# Substitutions in a minibinder against a PRD domain-containing protein

The target is a PRD domain-containing protein from *Ligilactobacillus acidipiscis*, and the sequence used may represent just one of its domains. The site is a largely helical surface, with adjoining loops, that mixes hydrophobic and aromatic side chains with arginines and histidines.

Target sequence: MDSLYLIEKRTGIRLPKSELTFLTYHYVDAQNNSEGTIQSAKLAELTNRAIEIVQYHYQLILDQNSANYVRFVTHLRFFILRQLHQGSEEVPKVDPQLLAIVKENYKKAFQGAQKVGKMLIEIMGCQVSEEELFYLTLHIDRVTRRQ

Starting design, a 70-residue minibinder with two helices: MNEEAKIELEEAIKAFKKFSSDFAEELKSSSGSGSNISEILDEYVDLALALIDQFESLYMEIIEEEEDDD

Predicted structure:
């Protein structure tokens, strides 16, 4: 079942199919070059550090073949890229009650997200919004679950 | 031009806000009814991740085109 279809059914809002666009953007960014090459290396370094932080926090090695790992790494790359471009304003706001429920029910994942956020603040001097921590928490919870 | 991508991003943001608000209301109602909050939350999280993927792809399309327009 296509998750985007379920969302369209539940919300009544049609969503574009973006999965191919993401892969194309990633490959184009890797090819377009001299300043992009420096940012691409920095992006890869920070992404790997974030993965290591999560692995140490949970004391596990993530399954690089899982769909949740691909989704997590993809999100990490976009999250870090947003901080590099200073474009965090485009992240959708989250209902405060839902944010509180997620923090309470996914405490370990939220703590992991906070550690990743601190790493980025220390290295890049950026600010990491509570919405960004929320999205990261969801991805960390899914990638660290068995299966 | 990137006008189509901006419209689609606005629609994705609208969908996420509506979905998030509706789900927060469902969770609030269900906590008083003895429903399994954990299962409801897990369903929300799976759908929210799909919406976040959609938003991120559209956002990056817009950023790429804005860099080219100057």
């Amino acid at each position: 079942m296509d998750s985007l279809y379920l969302i369209e059914k539940r919300t009544g809002i049609r969503l574009p199919k973006s999965e191919l666009t993401f892969l194309t953007y990633h490959y184009v960014d890797a090819q377009n070059n001299s300043e992009g090459t420096i940012q691409s290396a920095k992006l890869a370094e920070l992404t790997n550090r974030a993965i290591e932080i999560v692995q140490y926090h949970y004391q596990l090695i993530l399954d690089q073949n899982s769909a949740n790992y691909v989704r997590f790494v993809t999100h990490l790359r976009f999250f870090i890229l947003r901080q590099l471009h200073q474009g965090s304003e485009e992240v959708p706001k989250v209902d405060p009650q839902l944010l509180a429920i997620v923090k309470e029910n996914y405490k370990k994942a939220f703590q992991g997200a906070q550690k990743v956020g601190k790493m980025l603040i220390e290295i890049m001097g950026c600010q990491v919004s509570e919405e960004e921590l929320f999205y990261l928490t969801l991805h960390i919870d899914r990638v660290t679950r068995r299966q | 031009m990137n006008e189509e991508a901006k419209i689609e991003l606005e629609e994705a943001i609208k969908a996420f806000k509506k979905f998030s608000s509706d789900f927060a209301e469902e969770l609030k109602s269900s906590s008083g009814s003895g429903s399994n909050i954990s299962e409801i939350l897990d369903e929300y999280v799976d759908l929210a991740l799909a919406l976040i993927d959609q938003f991120e792809s559209l956002y990056m399309e817009i950023i790429e085109e804005e860099e080219d327009d100057d």

All structures and effects came from comparing computer predictions, and none was measured. Each candidate was built on the best design so far, the incumbent, and judged against it. Substitutions always refer to the binder.

## Ala24→Leu and Asp42→Glu

With Ala24→Leu and Asp42→Glu, the candidate was predicted to bind more tightly and became the incumbent. In the first helix, Ala24 had only grazed the target, whereas the larger leucine packed against target Asp95 and Gln97. In the second helix, Glu42 preserved the aspartate's hydrogen bond to target Tyr106 and its salt bridges to Arg142 and Arg145, though it lay near the target's like-charged Asp141. Fuller packing at 24 was a plausible cause, but neither substitution was tested alone.

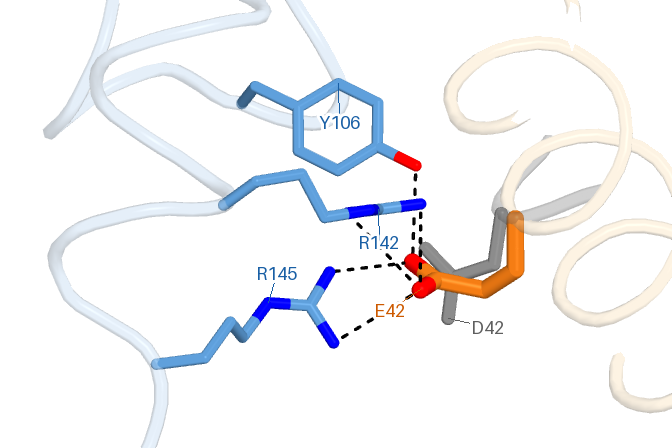
Asp42→Glu beside target Tyr106, Arg142 and Arg145, with the old side chain gray, the new one orange and target residues blue. Each close-up shows one of several predicted models, with close polar atoms joined by dashes; the discussion ignores those that don't recur across predictions.

## Ser57→Pro and Asp68→Arg

Ser57→Pro and Asp68→Arg gave tighter predicted binding, and both were kept. Ser57, in the second helix, had hydrogen-bonded to target Thr24 and the backbone of target Leu20. Proline gave up those bonds and packed on target Leu23, Thr24 and Phe78. Although proline often disrupts helices, its nonpolar ring may have suited this patch. Position 68, near the chain's end, had no lasting contact in either form.

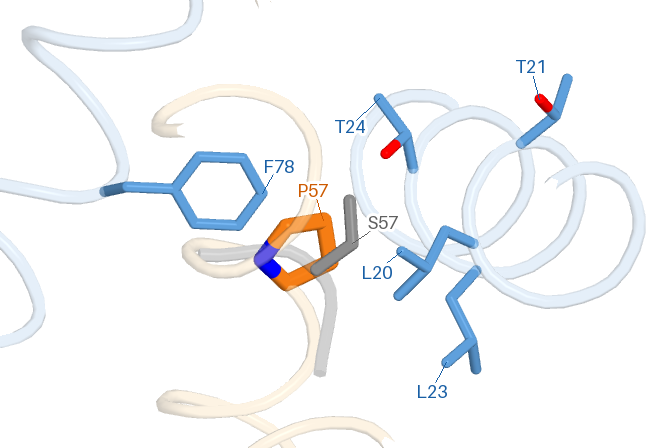
Ser57→Pro with target Leu20, Leu23, Thr24 and Phe78.

## Lys17→Glu and Tyr59→Ile

The candidate carrying Lys17→Glu and Tyr59→Ile was predicted to bind more tightly and replaced the incumbent. Position 17, in the first helix, made no stable contact before or after. Tyr59 had packed on the target loop at Glu90 and Val91 and hydrogen-bonded to its backbone. Isoleucine lost that bond and lay against target Glu89 and Val91, while binder Phe55 gained packing on target Tyr135. A compact hydrophobic side chain may have let the helix settle better.

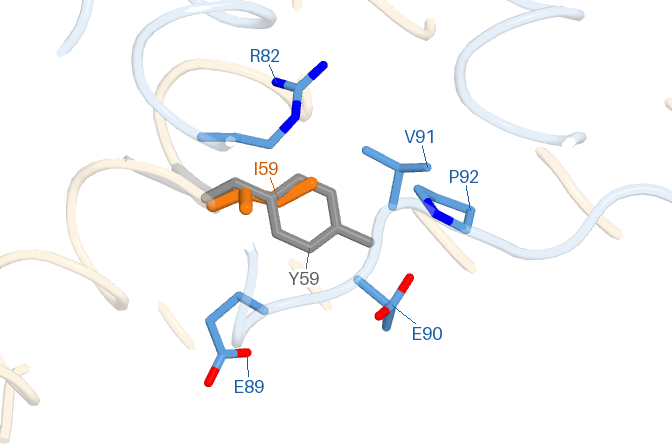
Tyr59→Ile with target Glu89, Glu90, Val91 and Pro92.

## Glu56→Tyr and Met60→Gly

Glu56→Tyr and Met60→Gly left predicted binding about the same, so the incumbent stayed. Glu56, in the second helix, had formed a hydrogen bond with target His75 and a salt bridge with Arg82. Tyrosine traded these for broader packing among target His75, Phe78, Phe79 and Tyr135. Glycine, with no side chain, surrendered most of the methionine's contact with target Phe78, Leu81 and His85. Gains and losses may have cancelled.

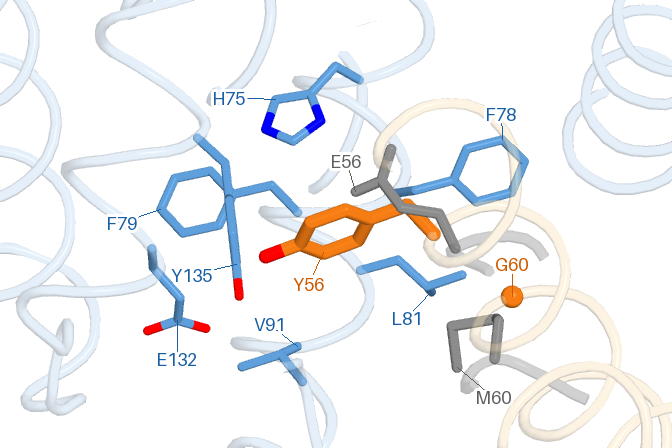
Glu56→Tyr and Met60→Gly with target His75, Phe78, Phe79, Leu81 and Tyr135.

## Phe19→Glu and Leu41→Gln

Phe19→Glu and Leu41→Gln weakened predicted binding and were dropped. Glu19, in the first helix, added a salt bridge to target Arg10, on which the phenylalanine had simply rested. Leu41, in the second helix, had packed against target Ile101, Asn105 and Tyr106, but the polar glutamine held no contact there. Losing this hydrophobic packing probably outweighed the new charge pair.

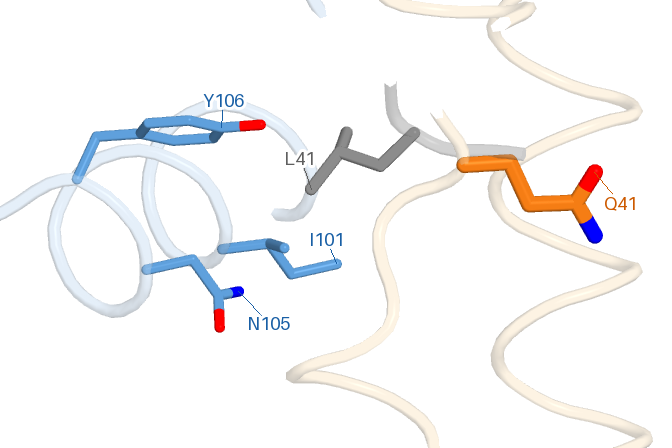
Leu41→Gln with target Ile101, Asn105 and Tyr106.

## Glu42→Leu and Glu67→Lys

After Glu42→Leu and Glu67→Lys, the candidate was predicted to bind far more weakly and was discarded. The model could not place it reliably, so its new contacts were unknown. Leucine could supply neither the charge that Glu42 had offered target Arg142 and Arg145 nor its hydrogen bond to Tyr106. Lysine reversed the charge at the far end of the helix, where Glu67 had hydrogen-bonded to target His85. Either change could have contributed.

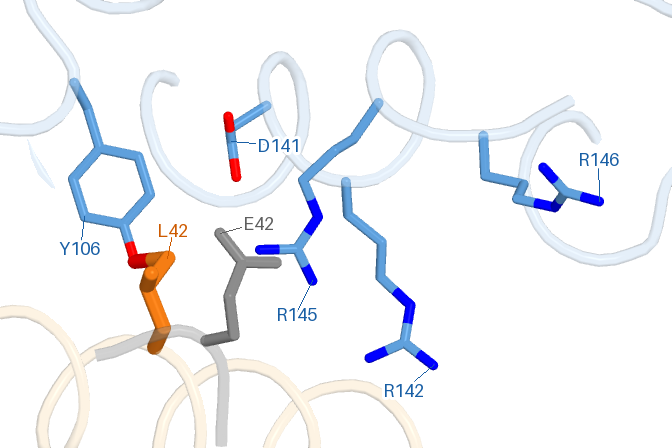
Glu42→Leu with target Tyr106, Asp141, Arg142 and Arg145.

## Ile37→Tyr and Tyr44→Phe

Ile37→Tyr and Tyr44→Phe produced a new incumbent, predicted to bind more tightly. Early in the second helix, Ile37 had made no persistent contact, and tyrosine only brushed target Ile101 and Asn105. Position 44 packed on target Leu98 and Phe134 with either ring. Removing a hydroxyl may have suited those nonpolar neighbours, but the contacts changed too little to explain the gain.

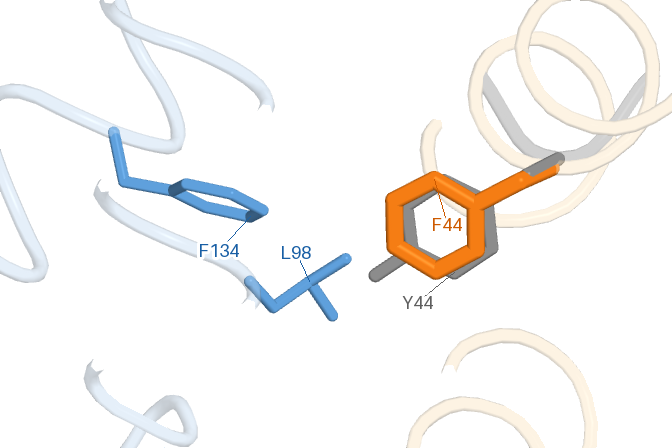
Tyr44→Phe with target Leu98 and Phe134.

## Glu26→Asp and Ile52→Phe

Predicted binding was weaker with Glu26→Asp and Ile52→Phe, and neither was retained. The shorter Asp26, in the first helix, lost the salt bridge to target Arg10. Midway along the second helix, Ile52 had sat against target Tyr135 and His139. Phenylalanine kept Tyr135 but left His139 for target His75, Val91 and Pro92. Binder Leu49 and Phe55 lost packing on target Arg71 and Tyr135 respectively, suggesting that the bulky ring displaced its neighbours.

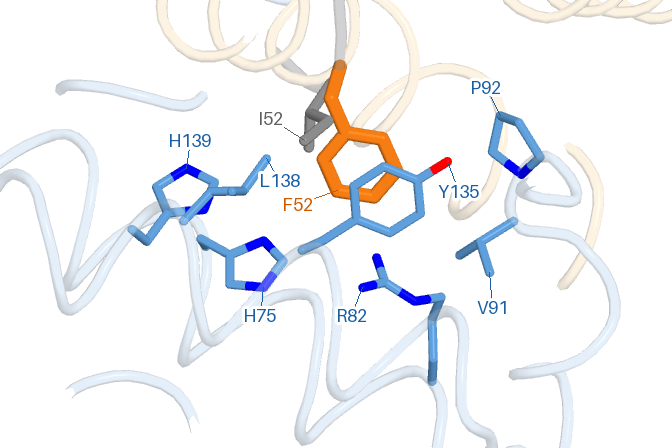
Ile52→Phe with target His75, Val91, Pro92, Tyr135 and His139.

## Val45→Glu and Leu49→Tyr

The combination of Val45→Glu and Leu49→Tyr was predicted to bind far more weakly and was rejected. Valine and leucine, a turn apart on the second helix, had both packed on target Leu138 and Arg142. Glu45 formed a salt bridge to target Arg145 and took over the Tyr106 hydrogen bond from binder Glu42, but lay near the target's negative Asp141. Tyr49 hydrogen-bonded to target His75. Neither packed on Leu138, so the new polar bonds probably made a poor exchange for hydrophobic fit.

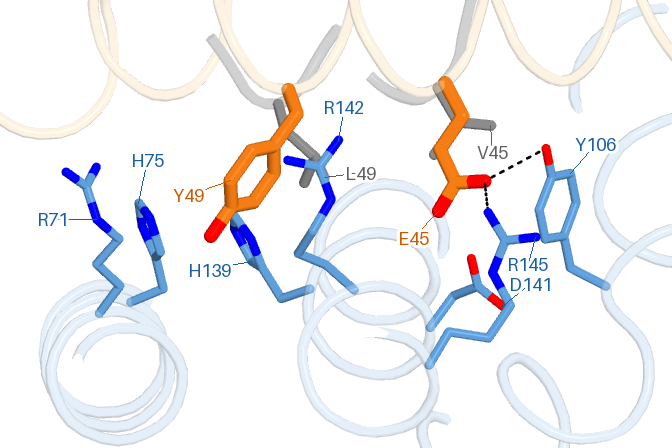
Val45→Glu and Leu49→Tyr with target Arg71, His75, Tyr106, Asp141, Arg142 and Arg145.

## Pro57→Ser and Ile59→Val

Pro57→Ser and Ile59→Val led to weaker predicted binding, leaving the incumbent in place. The restored serine had no regular partner, whereas proline had packed on target Phe78. The smaller Val59 touched target Phe78 instead of Val91, and binder Met60 lost target His85. This was consistent with a benefit from proline at 57, although the valine could also have been responsible.

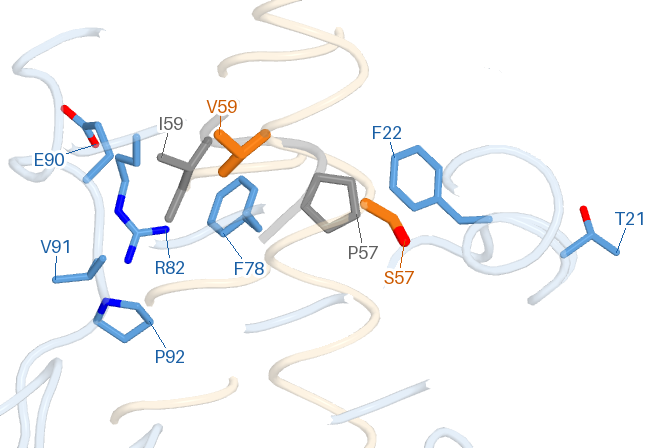
Pro57→Ser and Ile59→Val with target Phe78, Arg82 and Val91.

## Leu24→Phe and Leu41→Ile

With Leu24→Phe and Leu41→Ile, the design was predicted to bind more weakly and was set aside. Phe24 kept target Gln97 but exchanged Asp95 for Ile101. Ile41 held target Ile101 and Tyr106 while losing Asn105. Both replacements were hydrophobic, so shape may have mattered: isoleucine branches closer to the backbone than leucine, and phenylalanine is larger and flatter.

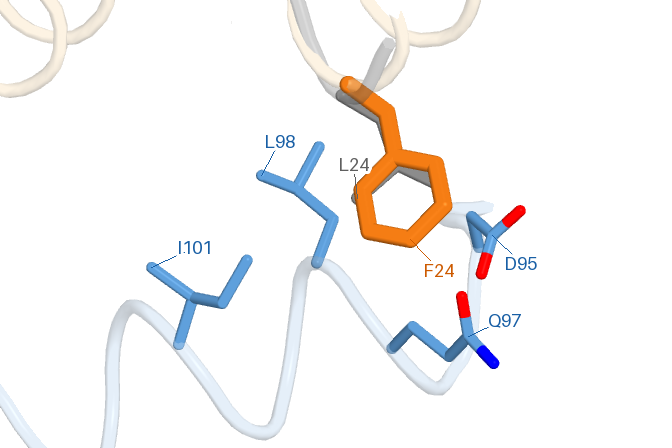
Leu24→Phe with target Asp95, Gln97, Leu98 and Ile101.

## Glu56→Tyr and Glu67→Leu

Pairing Glu56→Tyr with Glu67→Leu weakened predicted binding, and the incumbent stood. Tyr56 again replaced polar bonds to target His75 and Arg82 with packing, here on His75, Phe78, Val91 and Tyr135. Leu67 still touched target His85 but could not hydrogen-bond to it. Because Tyr56 had appeared in a neutral candidate, the loss at 67 was a reasonable suspect, though the accompanying substitution and the incumbent both differed.

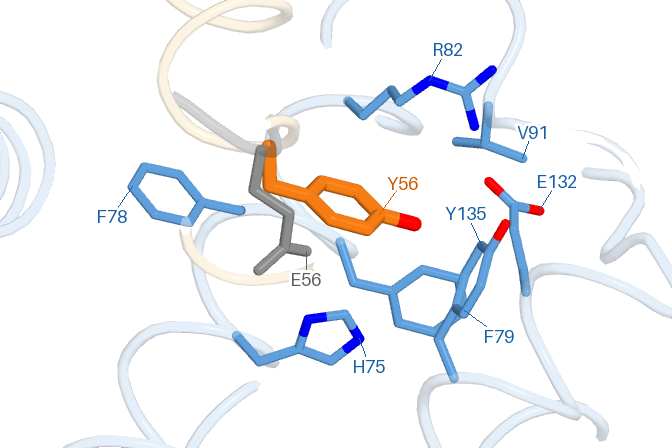
Glu56→Tyr with target His75, Phe78, Arg82, Val91 and Tyr135.

## Phe23→Asp and Leu49→Pro

Phe23→Asp and Leu49→Pro were predicted to make binding far weaker and were not adopted. No dependable bound arrangement emerged. Phe23, in the first helix, had rested on target Arg10, while Leu49 had packed among target Arg71, Leu138, His139 and Arg142. Proline probably could not fill that space and may have bent the helix. Replacing an aromatic ring with a charge at 23 may have added to the damage.

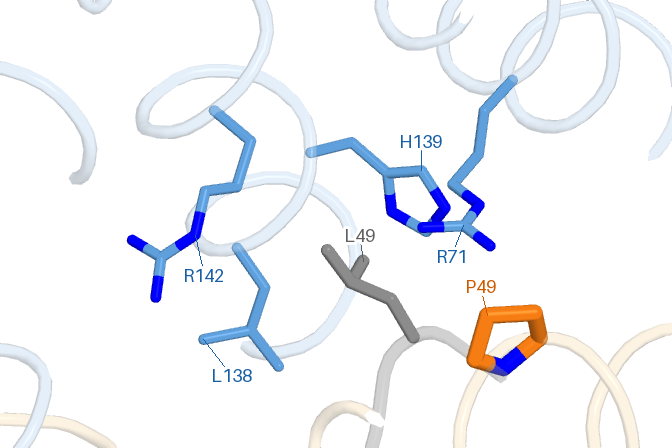
Leu49→Pro, laid onto the incumbent's pose, with target Arg71, Leu138, His139 and Arg142.

## Phe23→Tyr, Tyr37→Phe and Ala50→Pro

Together, Phe23→Tyr, Tyr37→Phe and Ala50→Pro were predicted to tighten binding, and all were carried forward. Tyr23 lost the contact with target Arg10. Phe37 packed on target Ile101, which tyrosine had only skimmed, and binder Leu24 gained target Leu98. Ala50 had been at the margin of the interface, and proline likewise only grazed target Arg71. Better hydrophobic packing around Leu98 and Ile101 could explain the gain, but no substitution was isolated.

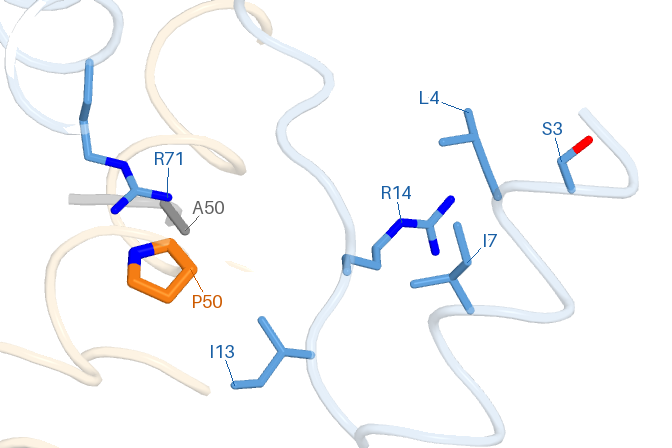
Ala50→Pro with target Ser3, Leu4, Ile7 and Arg71.

## Phe55→Tyr and Pro57→Lys

The candidate with Phe55→Tyr and Pro57→Lys was predicted to bind more weakly and was passed over. Tyr55 kept target Pro92 but lost Tyr135, and Lys57 lost the proline's contact with target Phe78. The binder shifted on the target, and its Glu56 no longer paired with target Arg82. Added polarity at these packing positions may have unsettled this end of the helix.

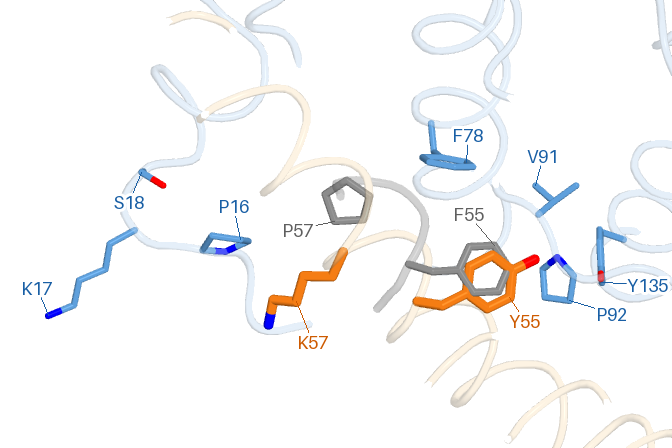
Phe55→Tyr and Pro57→Lys with target Phe78, Val91, Pro92 and Tyr135.

## Glu8→Ala and Glu42→Lys

Far weaker predicted binding followed Glu8→Ala and Glu42→Lys, so the incumbent remained. Position 8, in the first helix, had no sustained contact with either side chain. Lys42 lost the glutamate's bonds to target Tyr106, Arg142 and Arg145. The binder moved, and its Val45 and Asp46 also parted from target Arg142. Repulsion between lysine and the arginines was the likeliest cause, and the earlier leucine candidate likewise suggested a need for an acid here.

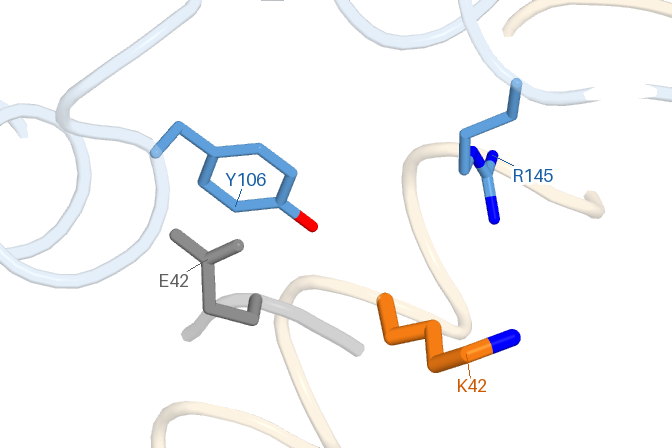
Glu42→Lys, with the old binder laid onto the new pose, beside target Tyr106 and Arg145.

## The resulting design and the target's preferences

The best design was the candidate that introduced Phe23→Tyr, Tyr37→Phe and Ala50→Pro. It also carried Glu17, Leu24, Glu42, Phe44, Pro57, Ile59 and Arg68 from earlier incumbents. It was predicted to bind far more tightly than the starting design, with a confidently modelled interface.

Final sequence: MNEEAKIELEEAIKAFEKFSSDYLEELKSSSGSGSNFSEILEEFVDLALPLIDQFEPLIMEIIEEEERDD

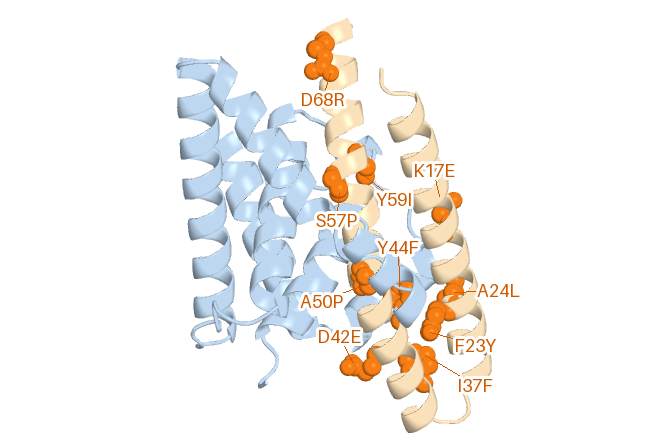
The whole final complex, with the target pale blue, the binder pale orange and side chains that differ from the start as orange spheres.

Substitutions always came in groups, so preferences at single positions remained inferences. The predictions favored a second helix that carried most of the interface, with an acid at 42 facing target Arg142 and Arg145. Beside it they favored aliphatic side chains: Leu41 against target Ile101 and Tyr106, Val45 and Leu49 over target Leu138, and Ile52 against target Tyr135 and His139. Binder Asp46, Asp53, Glu56 and Glu67 supplied further polar bonds to target Arg142, Arg71, Arg82 and His85 respectively, although the aspartates were never varied.

Around this core, the predictions favored nonpolar packing: Leu24, Phe37 and Phe44 on the target's Leu98 and Ile101 patch, Phe55 and Ile59 along its Val91 and Pro92 loop, and Pro57 on its Phe78. They disfavored candidates with a hydrophobic or positive residue at 42, polar residues at 41, 45, 55 or 57, tyrosine or proline at 49, or a bulky ring at 52. New polar bonds did not appear to repay the loss of well-fitted hydrophobic packing.